# Nanobody mutations against a MafI family immunity protein

The target is a MafI family immunity protein from Lelliottia aquatilis.

Target sequence: MNANYDKIEKKFGELINSLKEIFTQSELNEVIEFIKHNEFGLAFDTTIDIIIEESKIIDKDTFHLITNLCTAMELDLDNTSNKLSHHVH

Starting nanobody, numbered sequentially along the chain: QVQLVESGGGLVQAGGSLRLSCAASGITIIGDQMAWYRQDPGKQRALVARITFVGRTDYDDSVKGRFTISRDNAKNTVHLQMNSLKPEDTAVYYCNALDLSTDRNYWGQGTQVTVSS

Co-folded model of the target and the binder:
């Protein structure tokens, strides 16, 4: 397994744990299936889409886990932050 | 209050099988690393089997090919299928959950497995 994949998977594990009380089990399972198959881009996008479409509210610690993951995956941090701006308390 | 409750232990003849179950309450195990440990008198708990949050497994060499760890996130349970049991497998078996975000471990009270020759 690629060492970068191990790092990203571990960060997703931390994020999934922080989302336990916010996401439904069905939502968590959907994200985990993408992670299991190393579809990290889809796992990330699905997480963001669920937060937005289901009007989830996340705390600052969870937001930081998302931005850390975003940075590790070399994704657009500003775009992600803008999308989530109304979802962080 | 977090609880892990093991069941399925008991007395079995060598060559037999047991299925251990661990029911979690007060936490949801989805996202956690789950494991089974064993403890022999006077020794520290030793890892027997581990399963990651995505379902990847790892086993102590002494049980590879005989034991299978599995998780059921929907039922909030973890299992250890123990086949081809040997007297050396006699121990108290503990369920463990590791919260990856906090590094906090949760432990069950243990279930006795006794394998007679």
């Amino acid at each position: 397994m690629n060492a970068n994949y191990d790092k990203i998977e571990k960060k997703f594990g931390e994020l999934i744990n922080s989302l336990k009380e916010i996401f439904t089990q069905s939502e968590l399972n959907e994200v985990i299936e993408f992670i299991k198959h190393n579809e990290f881009g889809l796992a990330f996008d699905t997480t963001i889409d669920i937060i937005i479409e289901e009007s989830k509210i996340i705390d600052k610690d969870t937001f930081h886990l998302i931005t850390n993951l975003c940075t590790a995956m070399e994704l657009d941090l500003d775009n992600t932050s803008n999308k989530l701006s109304h979802h962080v308390h | 209050q977090v609880q892990l409750v093991e069941s399925g232990g008991g007395l079995v003849q060598a060559g037999g099988s047991l299925r251990l179950s661990c029911a979690a309450s007060g936490i949801t195990i989805i996202g956690d690393q789950m494991a089974w440990y064993r403890q022999d008198p006077g020794k520290q708990r030793a890892l027997v089997a581990r399963i990651t949050f995505v379902g990847r497994t790892d086993y102590d060499d002494s049980v590879k090919g005989r034991f299978t760890i599995s998780r059921d996130n929907a039922k909030n349970t973890v299992h250890l299928q123990m086949n081809s049991l040997k007297p050396e497998d006699t121990a108290v078996y503990y369920c463990n959950a590791l919260d990856l975000s906090t590094d906090r471990n949760y432990w069950g009270q243990g279930t006795q497995v006794t394998v007679s020759s």

Every structure and outcome here reflects a computed view of the interface, not a laboratory measurement.

## T28V and I30R

T28V with I30R, applied to the starting nanobody, yields a much looser predicted binder. In the original CDR1, T28 makes a backbone hydrogen bond to target K20, and I30 rests against target L28 and I32. The mutant has no reliable binding pose, possibly because charged arginine suits that hydrophobic patch poorly.

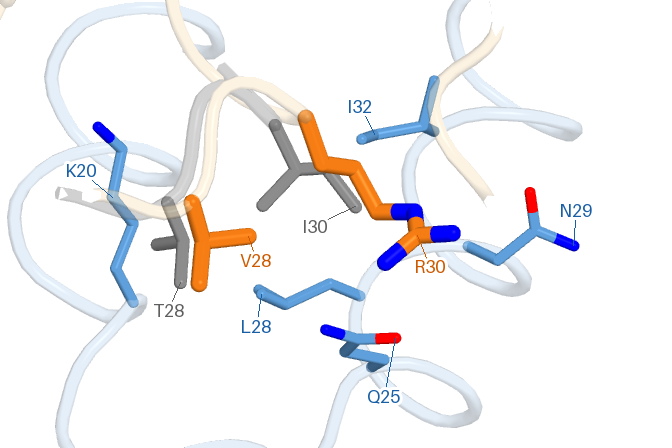
T28V and I30R, with old side chains in gray, new ones in orange, and target residues including K20, L28 and I32 in blue. In every panel, a dashed line is a polar contact in that particular model; a bond that most other predictions lack is treated as absent in the text.

## G31Y and D32W

Introduce G31Y and D32W and what you get is a steep decline in predicted binding. In the current lead, the G31 backbone hydrogen-bonds to target N17 and D32 forms a salt bridge with target K20. The mutant cannot be placed confidently; added bulk and lost charge are both plausible causes.

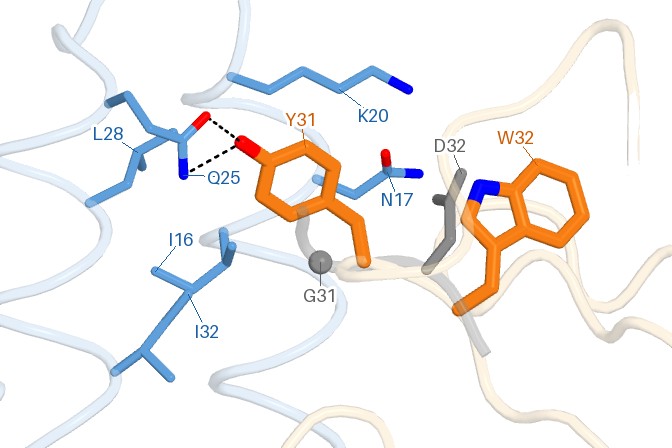
G31Y and D32W beside target I16, N17 and K20.

## G31R and F53M

The G31R/F53M mutant's predicted affinity decreases. F53, in CDR2, normally lies against target E9, F12, G13, I32 and I35. The nanobody now shifts, bringing M53 to target K10, G13 and E14, while R31 pairs with E14. New polar contacts apparently fail to make up for binder T28 and I30 losing their hold.

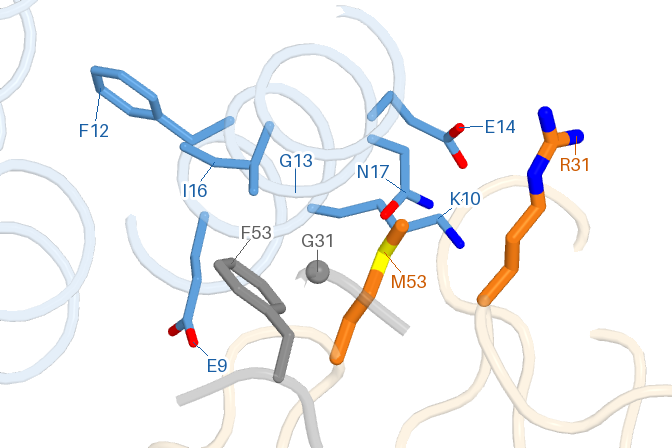
G31R and F53M near target E9, K10, G13 and E14.

## F53H and D99T

Predicted binding strength for the F53H/D99T mutant is lower than for the current lead. H53 hydrogen-bonds to the backbone of target E9 but gives up target F12, I32 and I35, suggesting that this hydrophobic site prefers a larger, less polar ring. In CDR3, T99 only grazes target N17, as D99 does.

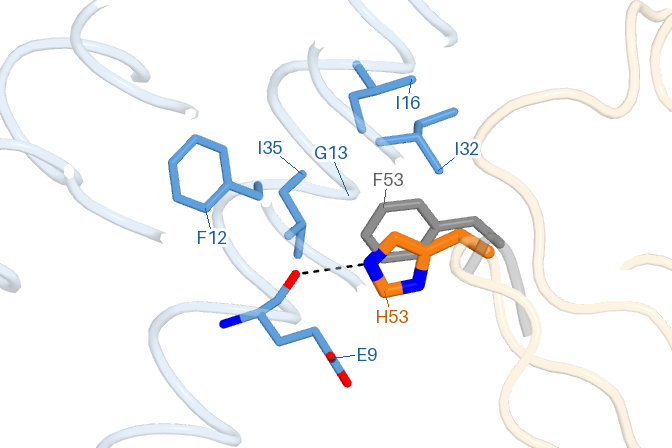
F53H among target E9, F12, I32 and I35.

## G31L and D99N

Following G31L and D99N, the target is expected to be bound far worse than by the current lead. Both original residues lie by target N17, G31 bonding through its backbone. No dependable pose emerges, perhaps because position 31 has little room for a side chain, though D99N may contribute.

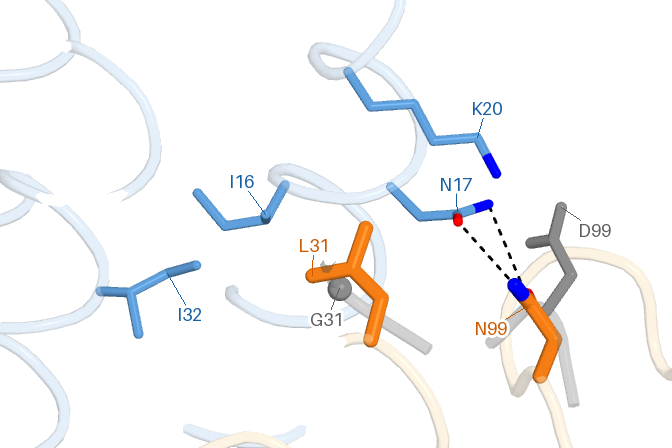
G31L and D99N around target N17 and K20.

## L98Y and S101F

Following L98Y and S101F, the modelled complex is more stable. Where S101 merely brushes target E14 and N17, F101 lies against both and reaches target S18 and L65. Binder D99 and L100 also settle against N17 and E14, respectively. Position 98 makes no lasting contact either way, so added packing at 101 is the likelier cause, though it is not isolated. Both mutations carry forward.

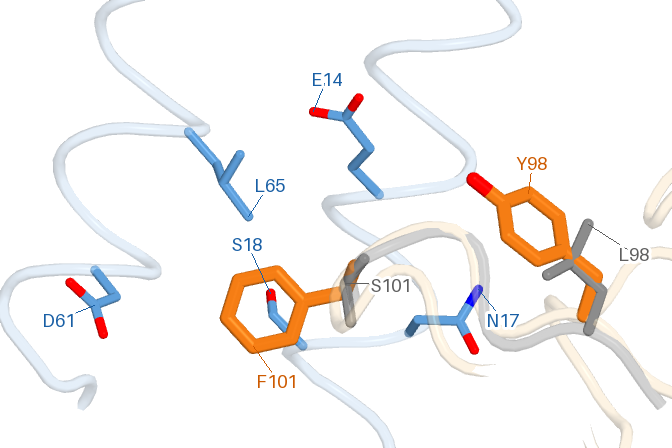
L98Y and S101F with target E14, N17, S18 and L65.

## F53M and D99Y

F53M with D99Y, applied to the current lead, yields a far looser predicted binder. The mutations remove the ring lying between target G13 and I35 and put a bulky one beside target N17. Either could disrupt the fit, and there is no trustworthy pose to tell them apart.

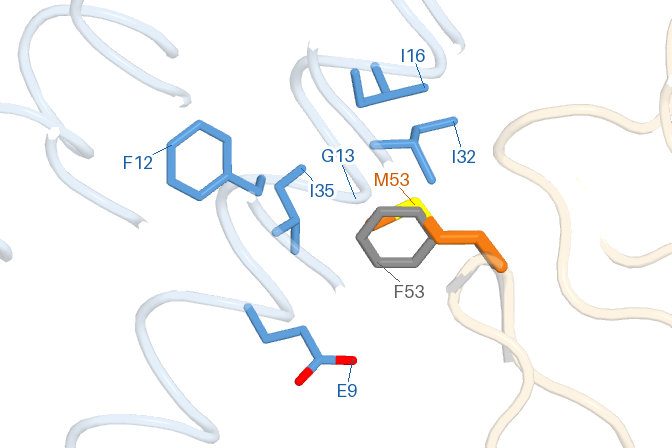
F53M among target F12, G13, I32 and I35.

## T28V and D99N

Introduce T28V and D99N and the prediction is a sharp decline in binding. V28 keeps the backbone bond to target K20 but no longer packs against it. N99 hydrogen-bonds to target N17 while binder G31 loses its own bond there, and F53 leaves target F12. The new bond may displace a more useful one.

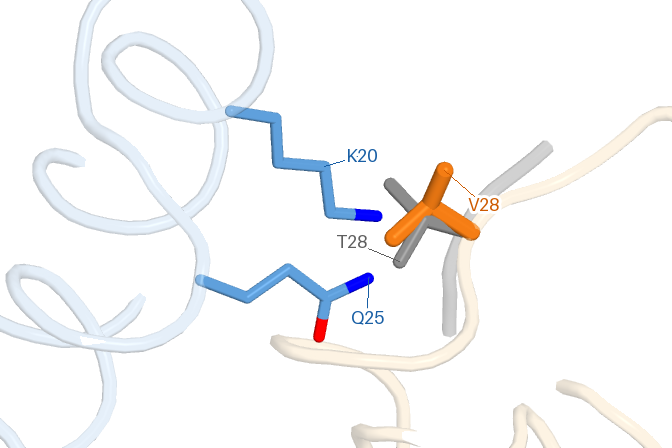
T28V beside target K20 and Q25.

## D32Y and F101D

The D32Y/F101D mutant's computed affinity drops greatly, and its placement is uncertain. D32Y removes the charge that pairs with target K20. F101D replaces a well-packed ring with a carboxylate near target E14, where like charges probably repel.

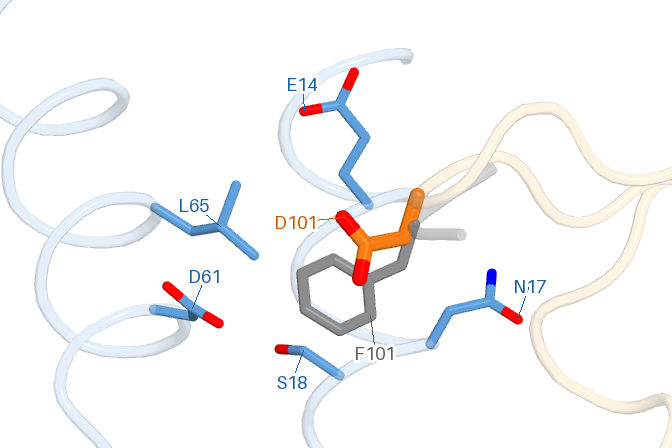
F101D laid onto the current lead's pose, near target E14, N17, D61 and L65.

## F53L and F101A

Modelled binding strength for the F53L/F101A mutant is far lower than for the current lead. L53 reaches only target G13 and I16, and A101 keeps only target N17. Shrinking both side chains probably leaves too little surface buried under CDR2 and CDR3.

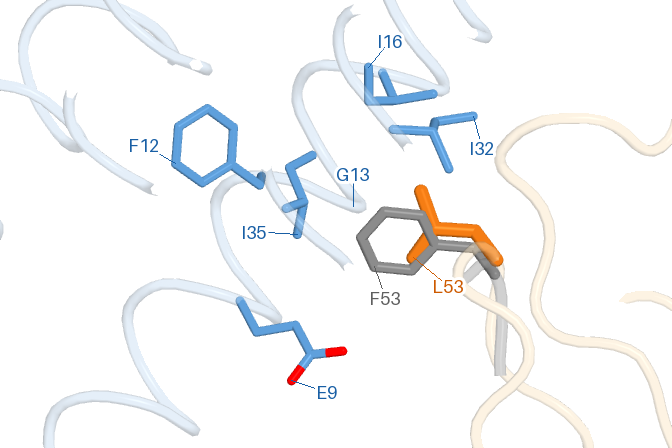
F53L among target G13, I16, I32 and I35.

## F53I and L100F

Following F53I and L100F, the target is predicted to be bound much worse than by the current lead. I53 only skims the site that phenylalanine fills. F100 keeps leucine's contacts with target G13 and E14 and adds K10, which apparently cannot compensate.

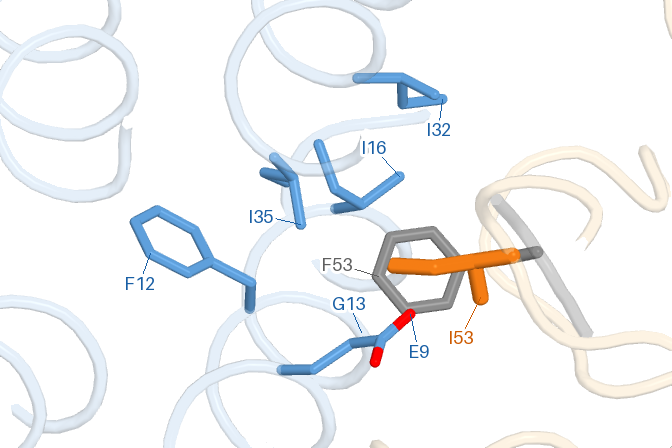
F53I among target E9, F12, G13, I32 and I35.

## F53Y and R56L

Following F53Y and R56L, the predicted complex is less stable. Y53 retains most of the ring packing and hydrogen-bonds to the backbone of target E9 and G13. L56, however, loses arginine's salt bridge to target E9 and its hydrogen bonds to target N38 and the K36 backbone, which is the likelier cost.

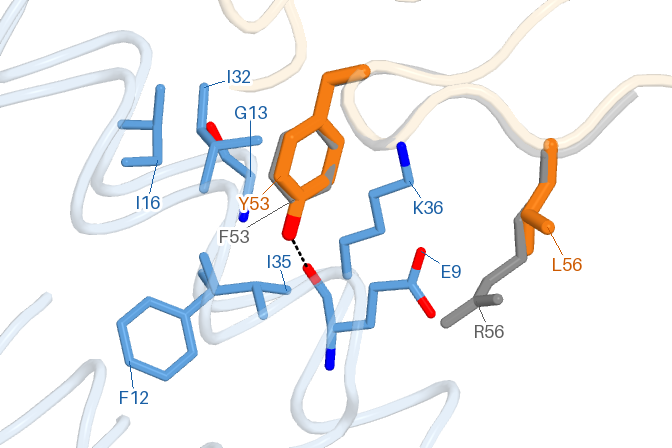
F53Y and R56L near target E9, G13, I35 and K36.

## G31I and L100H

G31I with L100H, applied to the current lead, yields a much looser predicted binder with no convincing pose. Branched isoleucine may crowd the spot where G31 approaches target N17, while histidine puts a more polar group where L100 covers target G13 and E14.

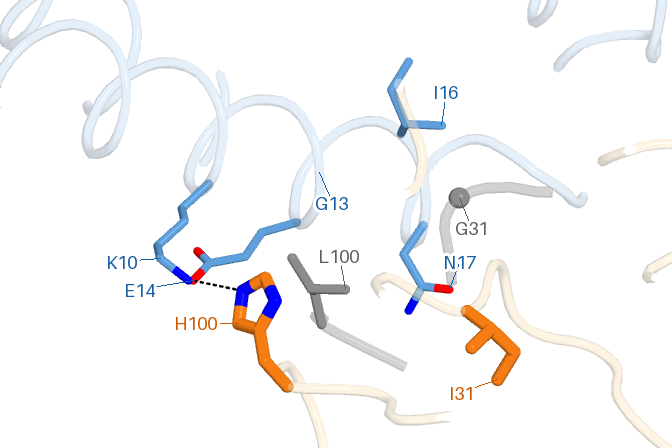
G31I and L100H near target G13, E14 and N17.

## T28N and F53Y

Introduce T28N and F53Y and what you get is an improvement in predicted binding. N28 keeps the backbone bond to target K20 and adds a hydrogen bond to target Q25. Y53 again combines ring packing with bonds to the target backbone at E9 and G13, now with R56 intact. Binder D99 also gains a salt bridge to K20. Either mutation could be responsible, and both carry forward.

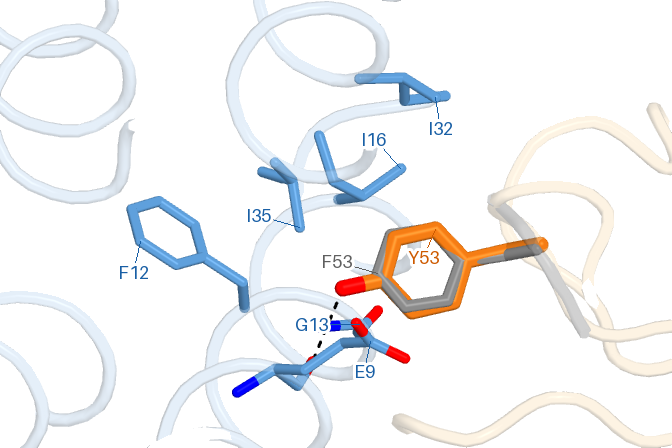
F53Y among target E9, G13, I32 and I35.

## N28W and F101Y

The N28W/F101Y mutant's predicted affinity is roughly maintained. W28 trades the hydrogen bond to target Q25 for packing against Q25 and L28, and Y101 covers much the same surface as F101. Gains and losses seem to cancel, and the current lead stays.

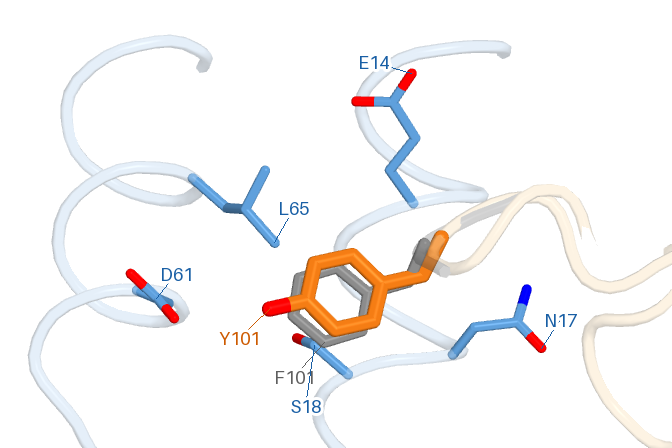
F101Y beside target E14, N17, S18 and L65.

## N28S and Y53V

Computed binding strength for the N28S/Y53V mutant is much lower than for the current lead. S28 misses the hydrogen bond to target Q25. V53 loses tyrosine's hydrogen bonds and contacts only target G13, so it is probably too short for the site.

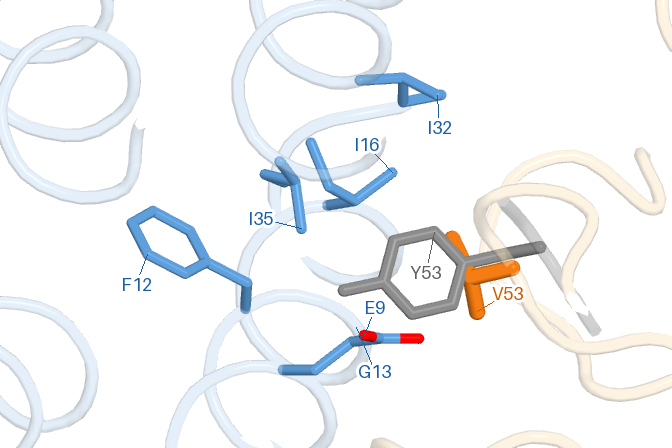
Y53V among target E9, G13, I32 and I35.

## Q33E and F101L

Following Q33E and F101L, the target is expected to be bound better than by the current lead. L101 stays against target E14, N17 and S18 but gives up D61 and L65, and binder position 33 has no persistent contact before or after. Elsewhere, binder I30 gains target K20 and R56 bonds to target N38, while D99 loses its salt bridge. These contacts do not clearly explain the gain. Both mutations carry forward.

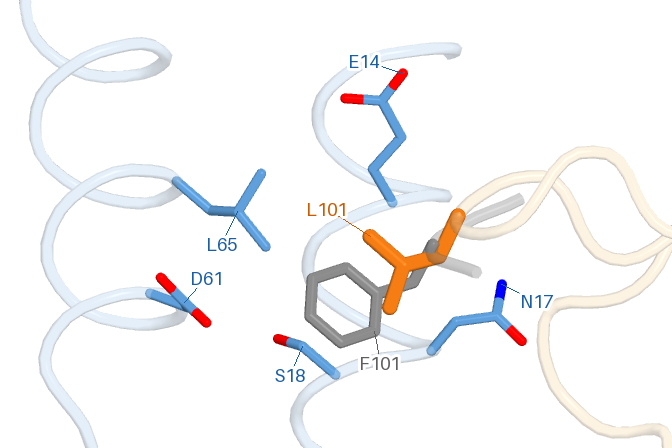
F101L beside target E14, N17, S18, D61 and L65.

## Y53V and D99H

Following Y53V and D99H, the modelled complex is far less stable. V53 scarcely reaches the target, and binder N28 loses its bond to target Q25. H99 hydrogen-bonds to target N17, which D99 only brushes, but this seems a poor exchange for the tyrosine.

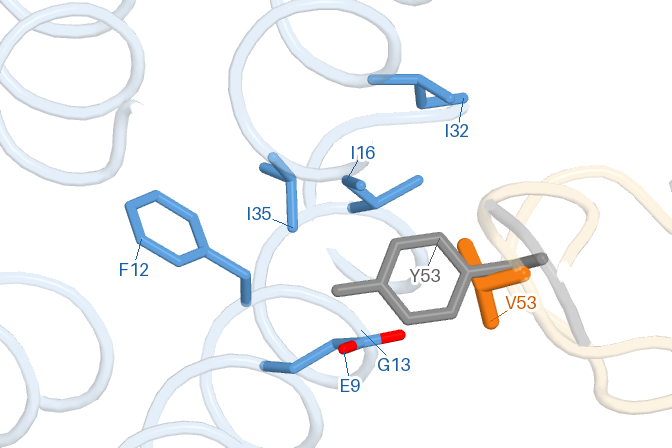
Y53V among target G13, I16 and I32.

## D32G and D99Q

D32G with D99Q, applied to the current lead, yields a far looser predicted binder. G32 loses the salt bridge to target K20, and Q99 stays at the edge of contact. The bonds from binder N28 to target Q25 and from G31 to target N17 also disappear, suggesting that D32 helps hold CDR1 in place.

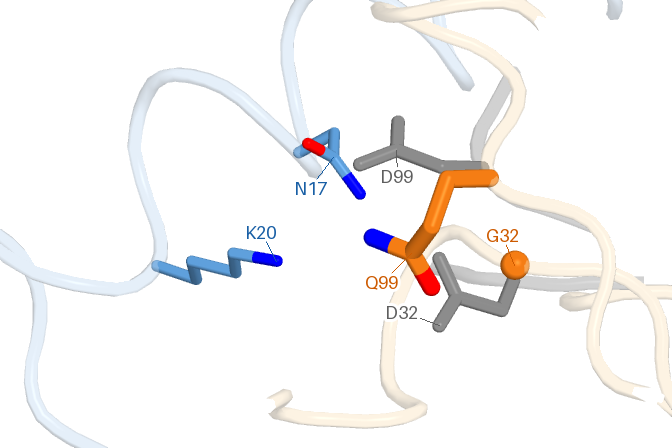
D32G and D99Q beside target N17 and K20.

## The final design

The best design carries T28N, Q33E, F53Y, L98Y and S101L. It has a confidently modelled interface and is predicted to bind far better than the starting nanobody.

Final sequence: QVQLVESGGGLVQAGGSLRLSCAASGINIIGDEMAWYRQDPGKQRALVARITYVGRTDYDDSVKGRFTISRDNAKNTVHLQMNSLKPEDTAVYYCNAYDLLTDRNYWGQGTQVTVSS

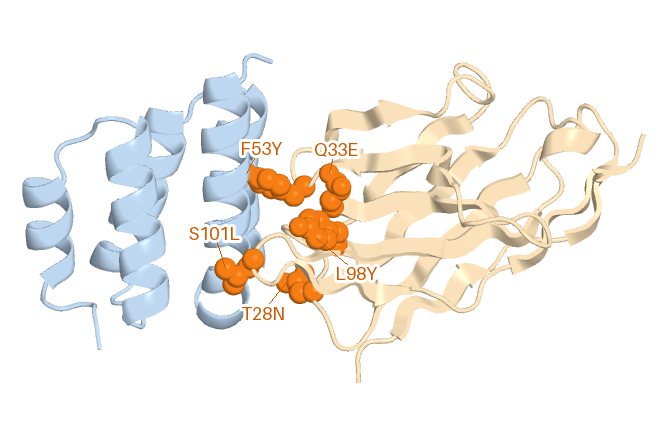
The whole final complex, with the target pale blue, the binder pale orange and side chains that differ from the start as orange spheres.

## What this target wants from a binder

In CDR2, the predictions favor phenylalanine or tyrosine at 53, lying against target E9, G13, I32 and I35, with tyrosine also bonding to the target backbone. Beside it, V54 adds packing and R56 supplies a positive charge for target E9.

In CDR1, they favor hydrophobic I30 against target L28 and I32, glycine at 31 by target N17, and acidic D32 opposite target K20. Position 28 accepts asparagine or tryptophan, both reaching target Q25. In CDR3, they favor leucine or an aromatic ring at 101, across target E14, N17 and S18, with L100 over G13.

The predictions disfavor aliphatic residues, methionine or histidine at 53, bulk at 31, lost charge at 32 or 56, and alanine or aspartate at 101. Every mutant replacing D99 also fares worse. Because all mutations come in pairs, each of these single-position preferences is an inference.